Substitutions in a minibinder against a DUF4376 domain-containing protein

The target is a DUF4376 domain-containing protein from Pasteurellaceae, and the sequence used may be one domain of it. Its site is a mostly helical surface with adjoining loops, and it mixes nonpolar, polar and acidic side chains.

Target sequence: MAIYYKDGFYNNAYGGFVPESAVEISEEKYVELLEGQANGKRIVTDKNGHPVLADPPQVSIEIQRAEIRTKINAKRDECVDGGAYVPLIDKWVDSDEKGRATLVEIKADFDLNGKDNTYTLICADNTAKTINYEEFKAVWDAVKTLKEQMFENAYMHKILLEQAEDPKDYDWSIGWSKTYKESLNAN

Starting binder sequence: MEIERAKTKTWIQVVATRPNDSATARIALNKRDGEWEEVPKVLSDLGTLTDDQLQEIEDLIEELKQ

Structure prediction before any mutation:
Amino acid sequence: MAIYYKDGFYNNAYGGFVPESAVEISEEKYVELLEGQANGKRIVTDKNGHPVLADPPQVSIEIQRAEIRTKINAKRDECVDGGAYVPLIDKWVDSDEKGRATLVEIKADFDLNGKDNTYTLICADNTAKTINYEEFKAVWDAVKTLKEQMFENAYMHKILLEQAEDPKDYDWSIGWSKTYKESLNAN
Amino acid sequence: MEIERAKTKTWIQVVATRPNDSATARIALNKRDGEWEEVPKVLSDLGTLTDDQLQEIEDLIEELKQ
Repeated sequence: MAIYYKDGFYNNAYGGFVPESAVEISEEKYVELLEGQANGKRIVTDKNGHPVLADPPQVSIEIQRAEIRTKINAKRDECVDGGAYVPLIDKWVDSDEKGRATLVEIKADFDLNGKDNTYTLICADNTAKTINYEEFKAVWDAVKTLKEQMFENAYMHKILLEQAEDPKDYDWSIGWSKTYKESLNAN
Repeated sequence: MEIERAKTKTWIQVVATRPNDSATARIALNKRDGEWEEVPKVLSDLGTLTDDQLQEIEDLIEELKQ
């Protein structure tokens, strides 16, 4: 079987198309190129049209920092939106935008109609929990503290990342809260 | 108290959080010219920790420097 290269690999064993200017390579060379690509090298064309392995382009320090900041922000948002555990009621509550908006509505109801009322909250496990004002304050504080701490953690990681001479040597894996989904997998 | 730690060639980081408490203590050190130096821009709530808790963190940092 003959193997040909022009910005991709072709063969003619079964009537397949082969570009006019493609160069023929051995099966041994083909395997070498695929193995190199699997190991993080890239295949480039030399001046004679032949495929060779090259290292990937070096990414600038500024680009590396920007990529890591994007991952830090994504992790922050995942944690903020991923649920808050409320020890007082032994339940996880929703902490995403809709969950936070619901808490604002409940607070307004307590403010308008009195703190002696109760409210039925739908928890992260989709169960209903009737809560009084003190339990509501615990839910409110848990969701508020989660957001504040995750934004602070992300901010501190980005501050430290800016001071890292080698961004790849900076470890941003600590300081993140467990999400509700992660709590289910810890068992 | 729960303690998280990270160490690389040039970084030591410790985040300490007490359960059911909003207080978070943070320490970061960077290795410059062969010496570990605390990073002054790191927020820290160390004043809310007991002497025993502070000593535990200091012992951990000394261990991580080795």

The binder has 66 residues and meets the site mainly through its strands. Every residue named below with a number above 66 belongs to the target. All structures and outcomes here are computed, with a prediction rather than an assay behind each verdict. Each variant is made from the current lead and compared with it, beginning with the starting binder.

1. Binder P40, in strand 4, makes no consistent contact with the target. What does P40F do? Result: The substitution is computed to be favorable, and this variant becomes the current lead. F40 rests against target Y155, M156 and I159. Elsewhere, binder R26 gains a salt bridge with E152 and a hydrogen bond to the Q149 backbone, while binder A6 loses contact with D171 and T8 loses its hydrogen bonds to D169. The likely reason for the gain is that the aromatic ring covers a nonpolar patch that proline leaves unused.

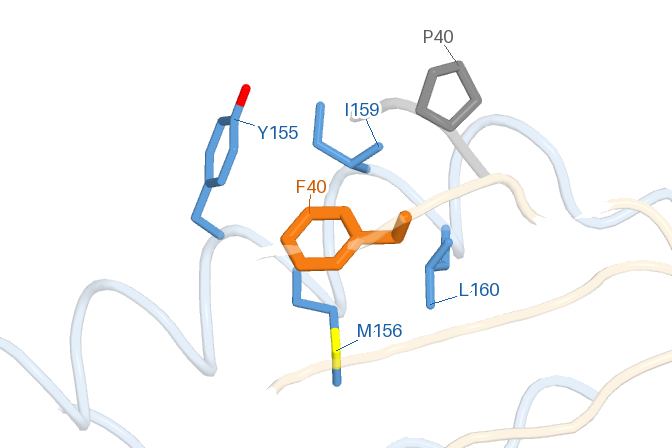
P40F beside target Y155, M156, I159 and L160, with the old binder laid onto the new pose, the old side chain gray, the new one orange and target residues blue. Here and below, any dashes link polar atoms that lie close in one sampled model; the text counts only contacts that most of the models share.

2. In strand 2, binder W11 lies against target L160, Q163, A164 and Y170. How does W11Q, a change to a smaller, polar side chain, fare? Result: It is computed to be favorable, so the current lead now carries P40F/W11Q. Q11 still touches L160, A164 and Y170, and it adds a hydrogen bond to the L160 backbone. Binder Q13 gains contact with L160 and a hydrogen bond to Y170, and R26 bonds to the G175 backbone. Glutamine probably preserves much of the packing while supplying a well-placed amide and leaving its neighbors more room.

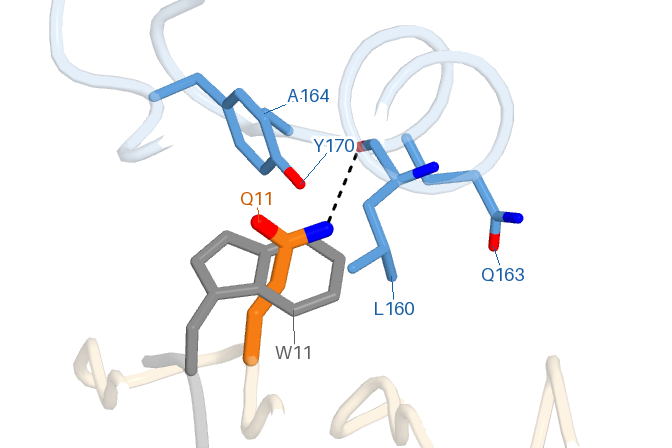
W11Q with target L160, Q163, A164 and Y170.

3. Binder N20 sits in a loop and has no regular partner on the target. Does adding a positive charge through N20K matter? Result: The change is computed to be neutral, and the current lead stands. K20 finds no lasting contact either, so its charge presumably has nothing close to pair with.

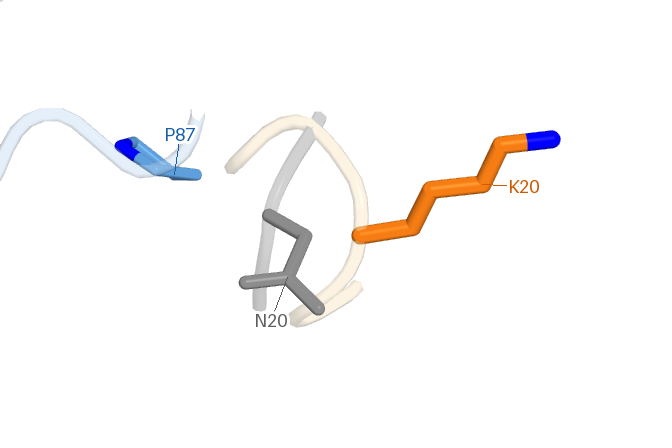
N20K with target P87.

4. Binder T24, in strand 3, touches target Q149 and hydrogen-bonds to it. What follows from T24H? Result: This variant is computed to be about level with the current lead and is not kept. H24 stays against Q149 but directs its hydrogen bond to E152. Binder R26 loses a hydrogen bond to Q149, and L46 loses contact with T145. The new bond seems only to offset what is given up.

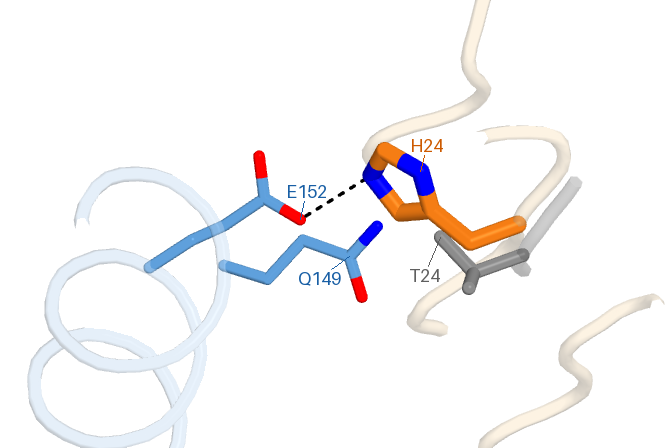
T24H with target Q149 and E152.

5. Binder V39, in strand 4, only grazes target I159, L160 and Q163. What happens when V39L lengthens it? Result: The effect is computed to be neutral, so V39 stays. Leucine makes fuller contact with I159 and Q163, and binder F40 reaches E152, but binder N30 loses its hydrogen bond to Q163. The added packing and the lost polar contact may cancel.

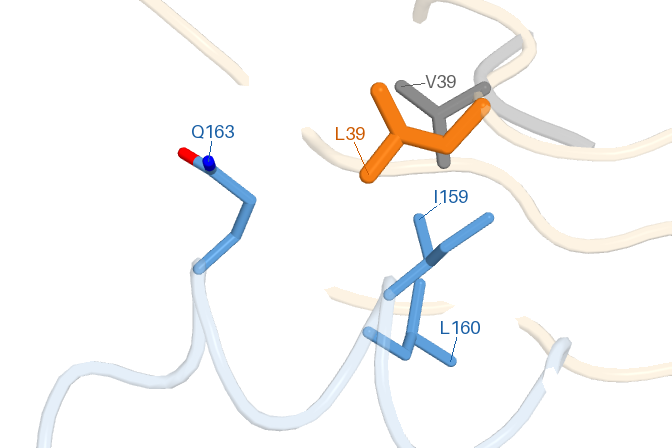
V39L with target I159, L160 and Q163.

6. Further along strand 4, binder S44 is in slight contact with target Q149. How does S44H compare? Result: No clear difference is computed, and the current lead is unchanged. H44 hydrogen-bonds to Q149 and E152 and leans on the latter, while binder N20 meets P87. Against that, binder T24 loses its bond to Q149 and L46 parts from T145. As with T24H, histidine appears to redistribute the contacts in this polar region without a net gain.

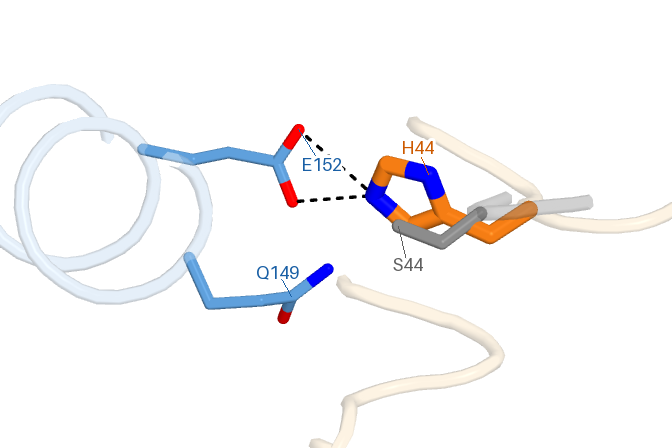
S44H with target Q149 and E152.

7. Binder D45 lies in the loop after strand 4 and holds no stable contact with the target. What comes of removing its side chain with D45G? Result: The substitution is computed to be favorable, making P40F/W11Q/D45G the current lead. G45 itself only brushes T145 and Q149. Around it, binder S44 gains a hydrogen bond to E152, the S22 backbone bonds to Q149, and L46 shifts from T145 to D141. Binder R26 gives up a hydrogen bond to Q149 and its contact with M156. Glycine may let the loop settle into a better shape, and removing a negative charge may also help near acidic D141 and E152. This variant cannot separate the two explanations.

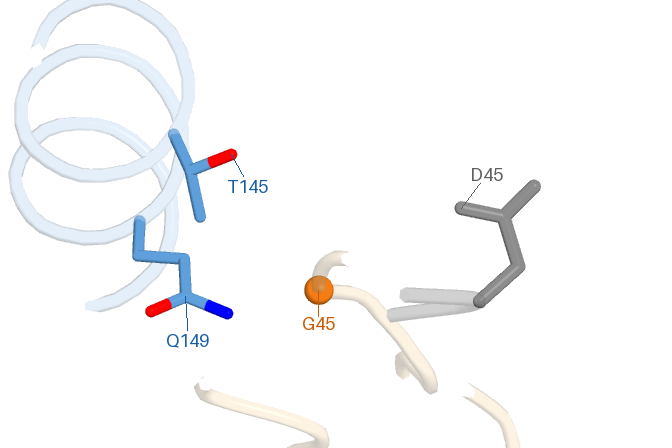
D45G with target T145 and Q149, the old binder laid onto the new pose.

8. In the current lead, binder loop residue N20 now just reaches target P87. What does N20K do in this setting? Result: It is again computed to be neutral and is left out. Lysine makes the same marginal contact, and a proline offers no opposite charge, which probably explains the indifference.

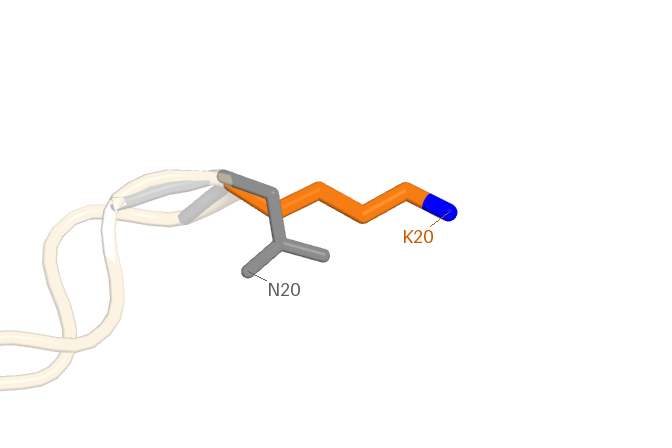
N20K, with no target residue near enough to be drawn.

9. Binder R5, in strand 1, lightly touches target I174. Does R5K, which exchanges one basic side chain for another, change anything? Result: The exchange is computed to be neutral, and R5 remains. K5 touches I174 just as lightly, suggesting that neither side chain contributes much to the interface.

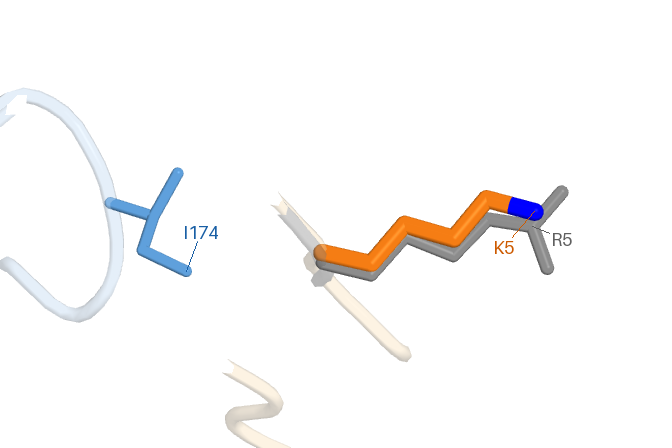
R5K with target I174.

10. Binder I27, in strand 3, has only glancing contact with target M156. What does an aromatic ring do here, in I27F? Result: The variant is computed to be on a par with the current lead, which is retained. F27 is no more engaged with M156 than isoleucine is. Binder V15 and R26 gain contact with M156, and V39 with I159, without evident benefit. Side chains alternate along a strand, so position 27 probably points away from the face that meets the target.

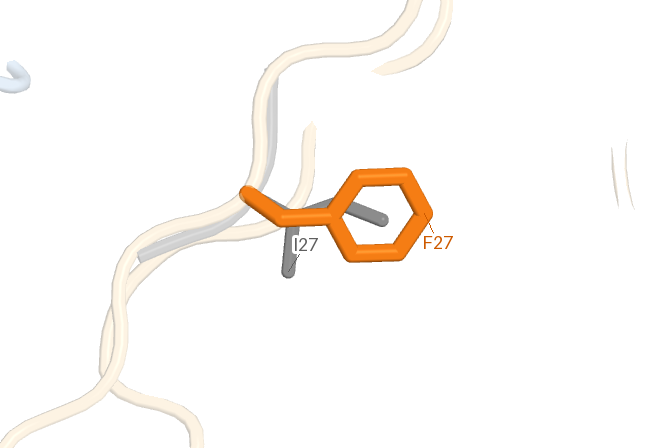
I27F, with no target residue close enough to appear.

11. Binder R26, in strand 3, lies along target Q149, E152 and N153. It forms a salt bridge with E152 and hydrogen bonds to N153 and the G175 backbone. What is the effect of R26P? Result: It is computed to be strongly unfavorable and is rejected. P26 keeps none of those interactions and merely skims M156. Binder S44 also loses its hydrogen bonds to Q149 and E152, and L46 leaves D141, although T24 gains packing against Q149. Losing the arginine's polar network is the likely cause. Proline also lacks a backbone NH and can distort a strand, so part of the cost may be structural.

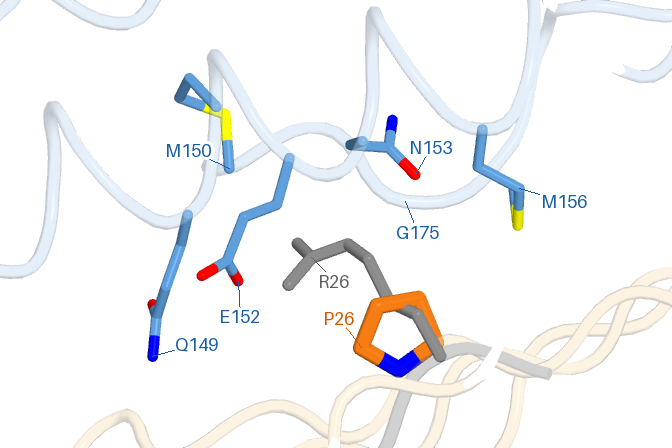
R26P with target Q149, M150, E152, N153, M156 and G175.

12. Binder V42, in strand 4, rests against target E152. How does the polar substitution V42N fare? Result: A neutral outcome is computed, and the current lead keeps valine. N42 replaces the packing with a hydrogen bond to E152. The two interactions may be of similar worth, since polar groups must give up bonds to water in order to pair.

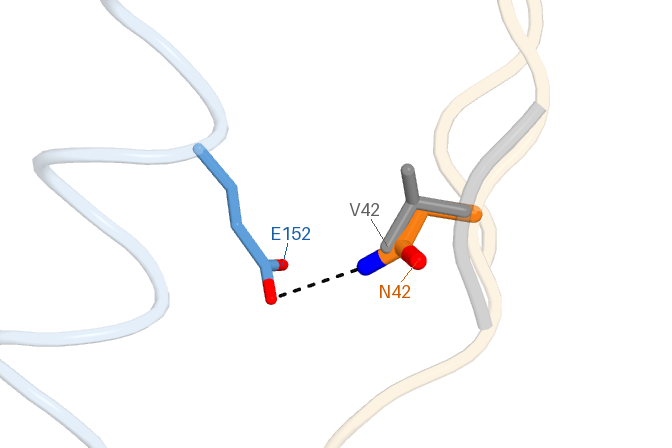
V42N with target E152.

13. What if the same valine, still against target E152, is instead shortened by V42A? Result: This too is computed to be neutral and is not carried forward. Alanine still contacts E152. Taken with V42N, this suggests that binder position 42 accepts small side chains of either polar or nonpolar character.

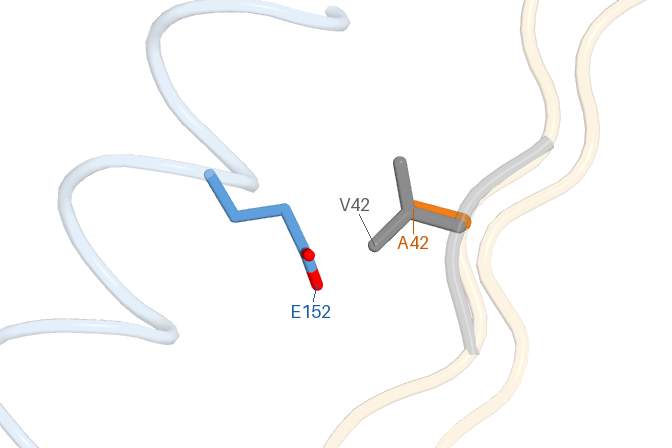
V42A with target E152.

14. Back in strand 3, binder I27 sits at the fringe of target M156. What does a polar ring do there, in I27H? Result: The substitution is computed to make little difference, so I27 stays. H27 remains at the fringe, and the same neighboring contacts appear as with I27F: binder V15 and R26 with M156, and V39 with I159. Similar outcomes for isoleucine, phenylalanine and histidine fit a side chain that lies largely outside the interface.

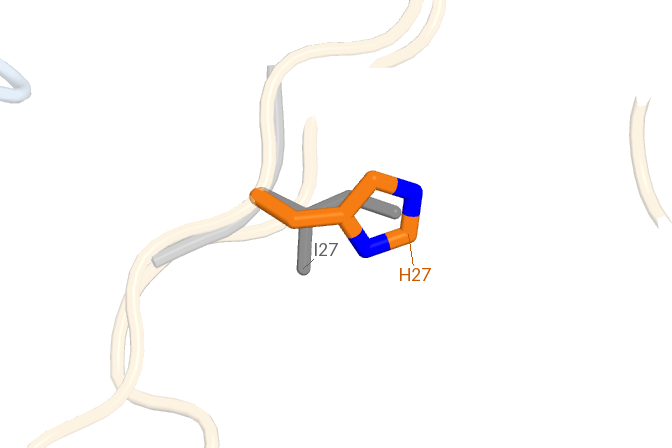
I27H, with no target residue near enough to be shown.

15. Binder A28, also in strand 3, sits against nonpolar target M156 and L160. How does the larger side chain of A28L fare? Result: The variant is computed to be unfavorable, and alanine is kept. L28 touches the same target residues. Binder V15 and R26 gain contact with M156, while N30 no longer rests against Q163. The contacts alone do not clearly explain the decline. Alanine may already fill the available space, so that leucine crowds the target helix.

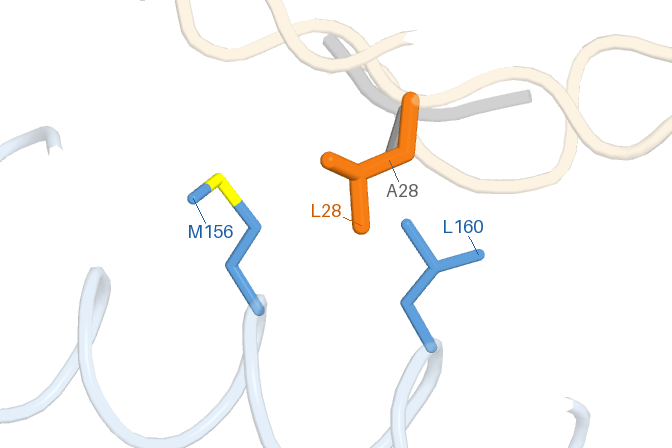
A28L with target M156 and L160.

16. Binder T24, in strand 3, hydrogen-bonds to target Q149. What happens when T24S removes its methyl group? Result: The change is computed to be neutral, leaving the current lead in place. S24 keeps the bond to Q149, so the methyl group appears dispensable.

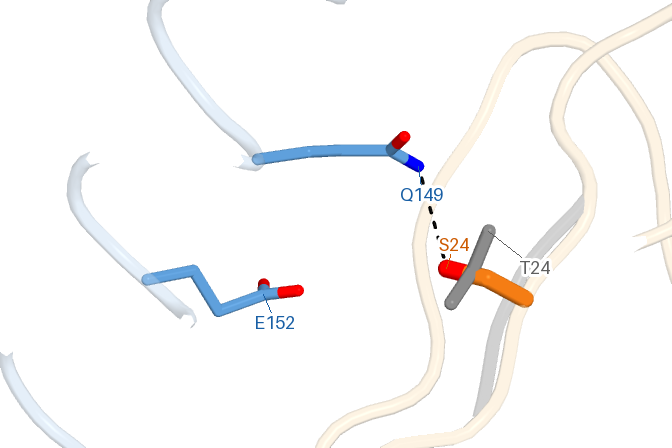
T24S with target Q149 and E152.

17. Binder L29, in strand 3, makes faint contact with target L160. Does the more flexible side chain of L29M matter? Result: Its effect is computed to be neutral, and L29 is retained. M29 is equally peripheral to L160, so the swap probably leaves the binding face much as it is.

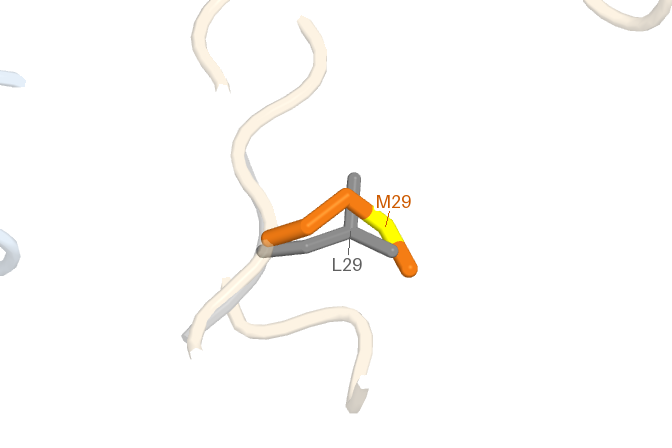
L29M, with no target residue close enough to be drawn.

The best design overall is P40F/W11Q/D45G. It is computed to be far more favorable than the starting binder, and its interface is predicted with confidence.

Final binder sequence: MEIERAKTKTQIQVVATRPNDSATARIALNKRDGEWEEVFKVLSGLGTLTDDQLQEIEDLIEELKQ

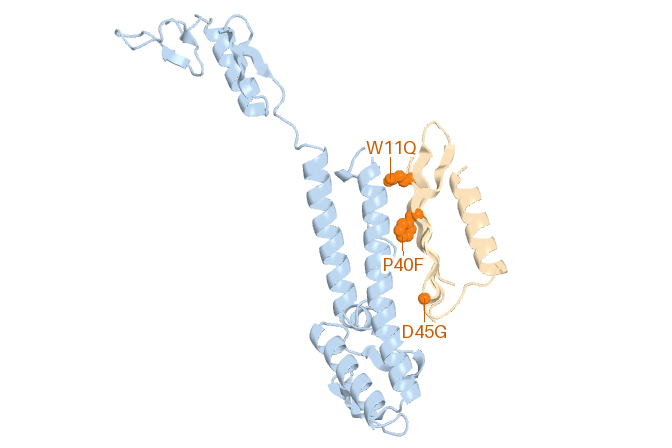
The whole final complex, with the target pale blue, the binder pale orange and the side chains that differ from the start as orange spheres.

The predictions favor a binder that covers this target's nonpolar surface with side chains sized to each spot. Phenylalanine at binder position 40 suits target Y155, M156 and I159, whereas alanine is preferred to leucine at position 28, against M156 and L160. At position 11, glutamine is preferred to tryptophan and combines packing with a hydrogen bond to the L160 backbone. Binder E4, Q13 and V15 meet the target loop around I174, and N30 and R32 bond to Q163, although no variant tests these positions.

On the polar side of the site, the predictions favor arginine at binder position 26, where it links target E152, N153 and the G175 backbone, and glycine rather than aspartate at loop position 45. Small hydroxyl-bearing side chains suffice at positions 24 and 44, and position 42 tolerates valine, alanine or asparagine. The substitutions tried at positions 5, 20, 27, 29 and 39 offer no predicted gain. The choices to avoid are proline at 26 and added bulk at 28, and a new contact is best weighed against those it displaces.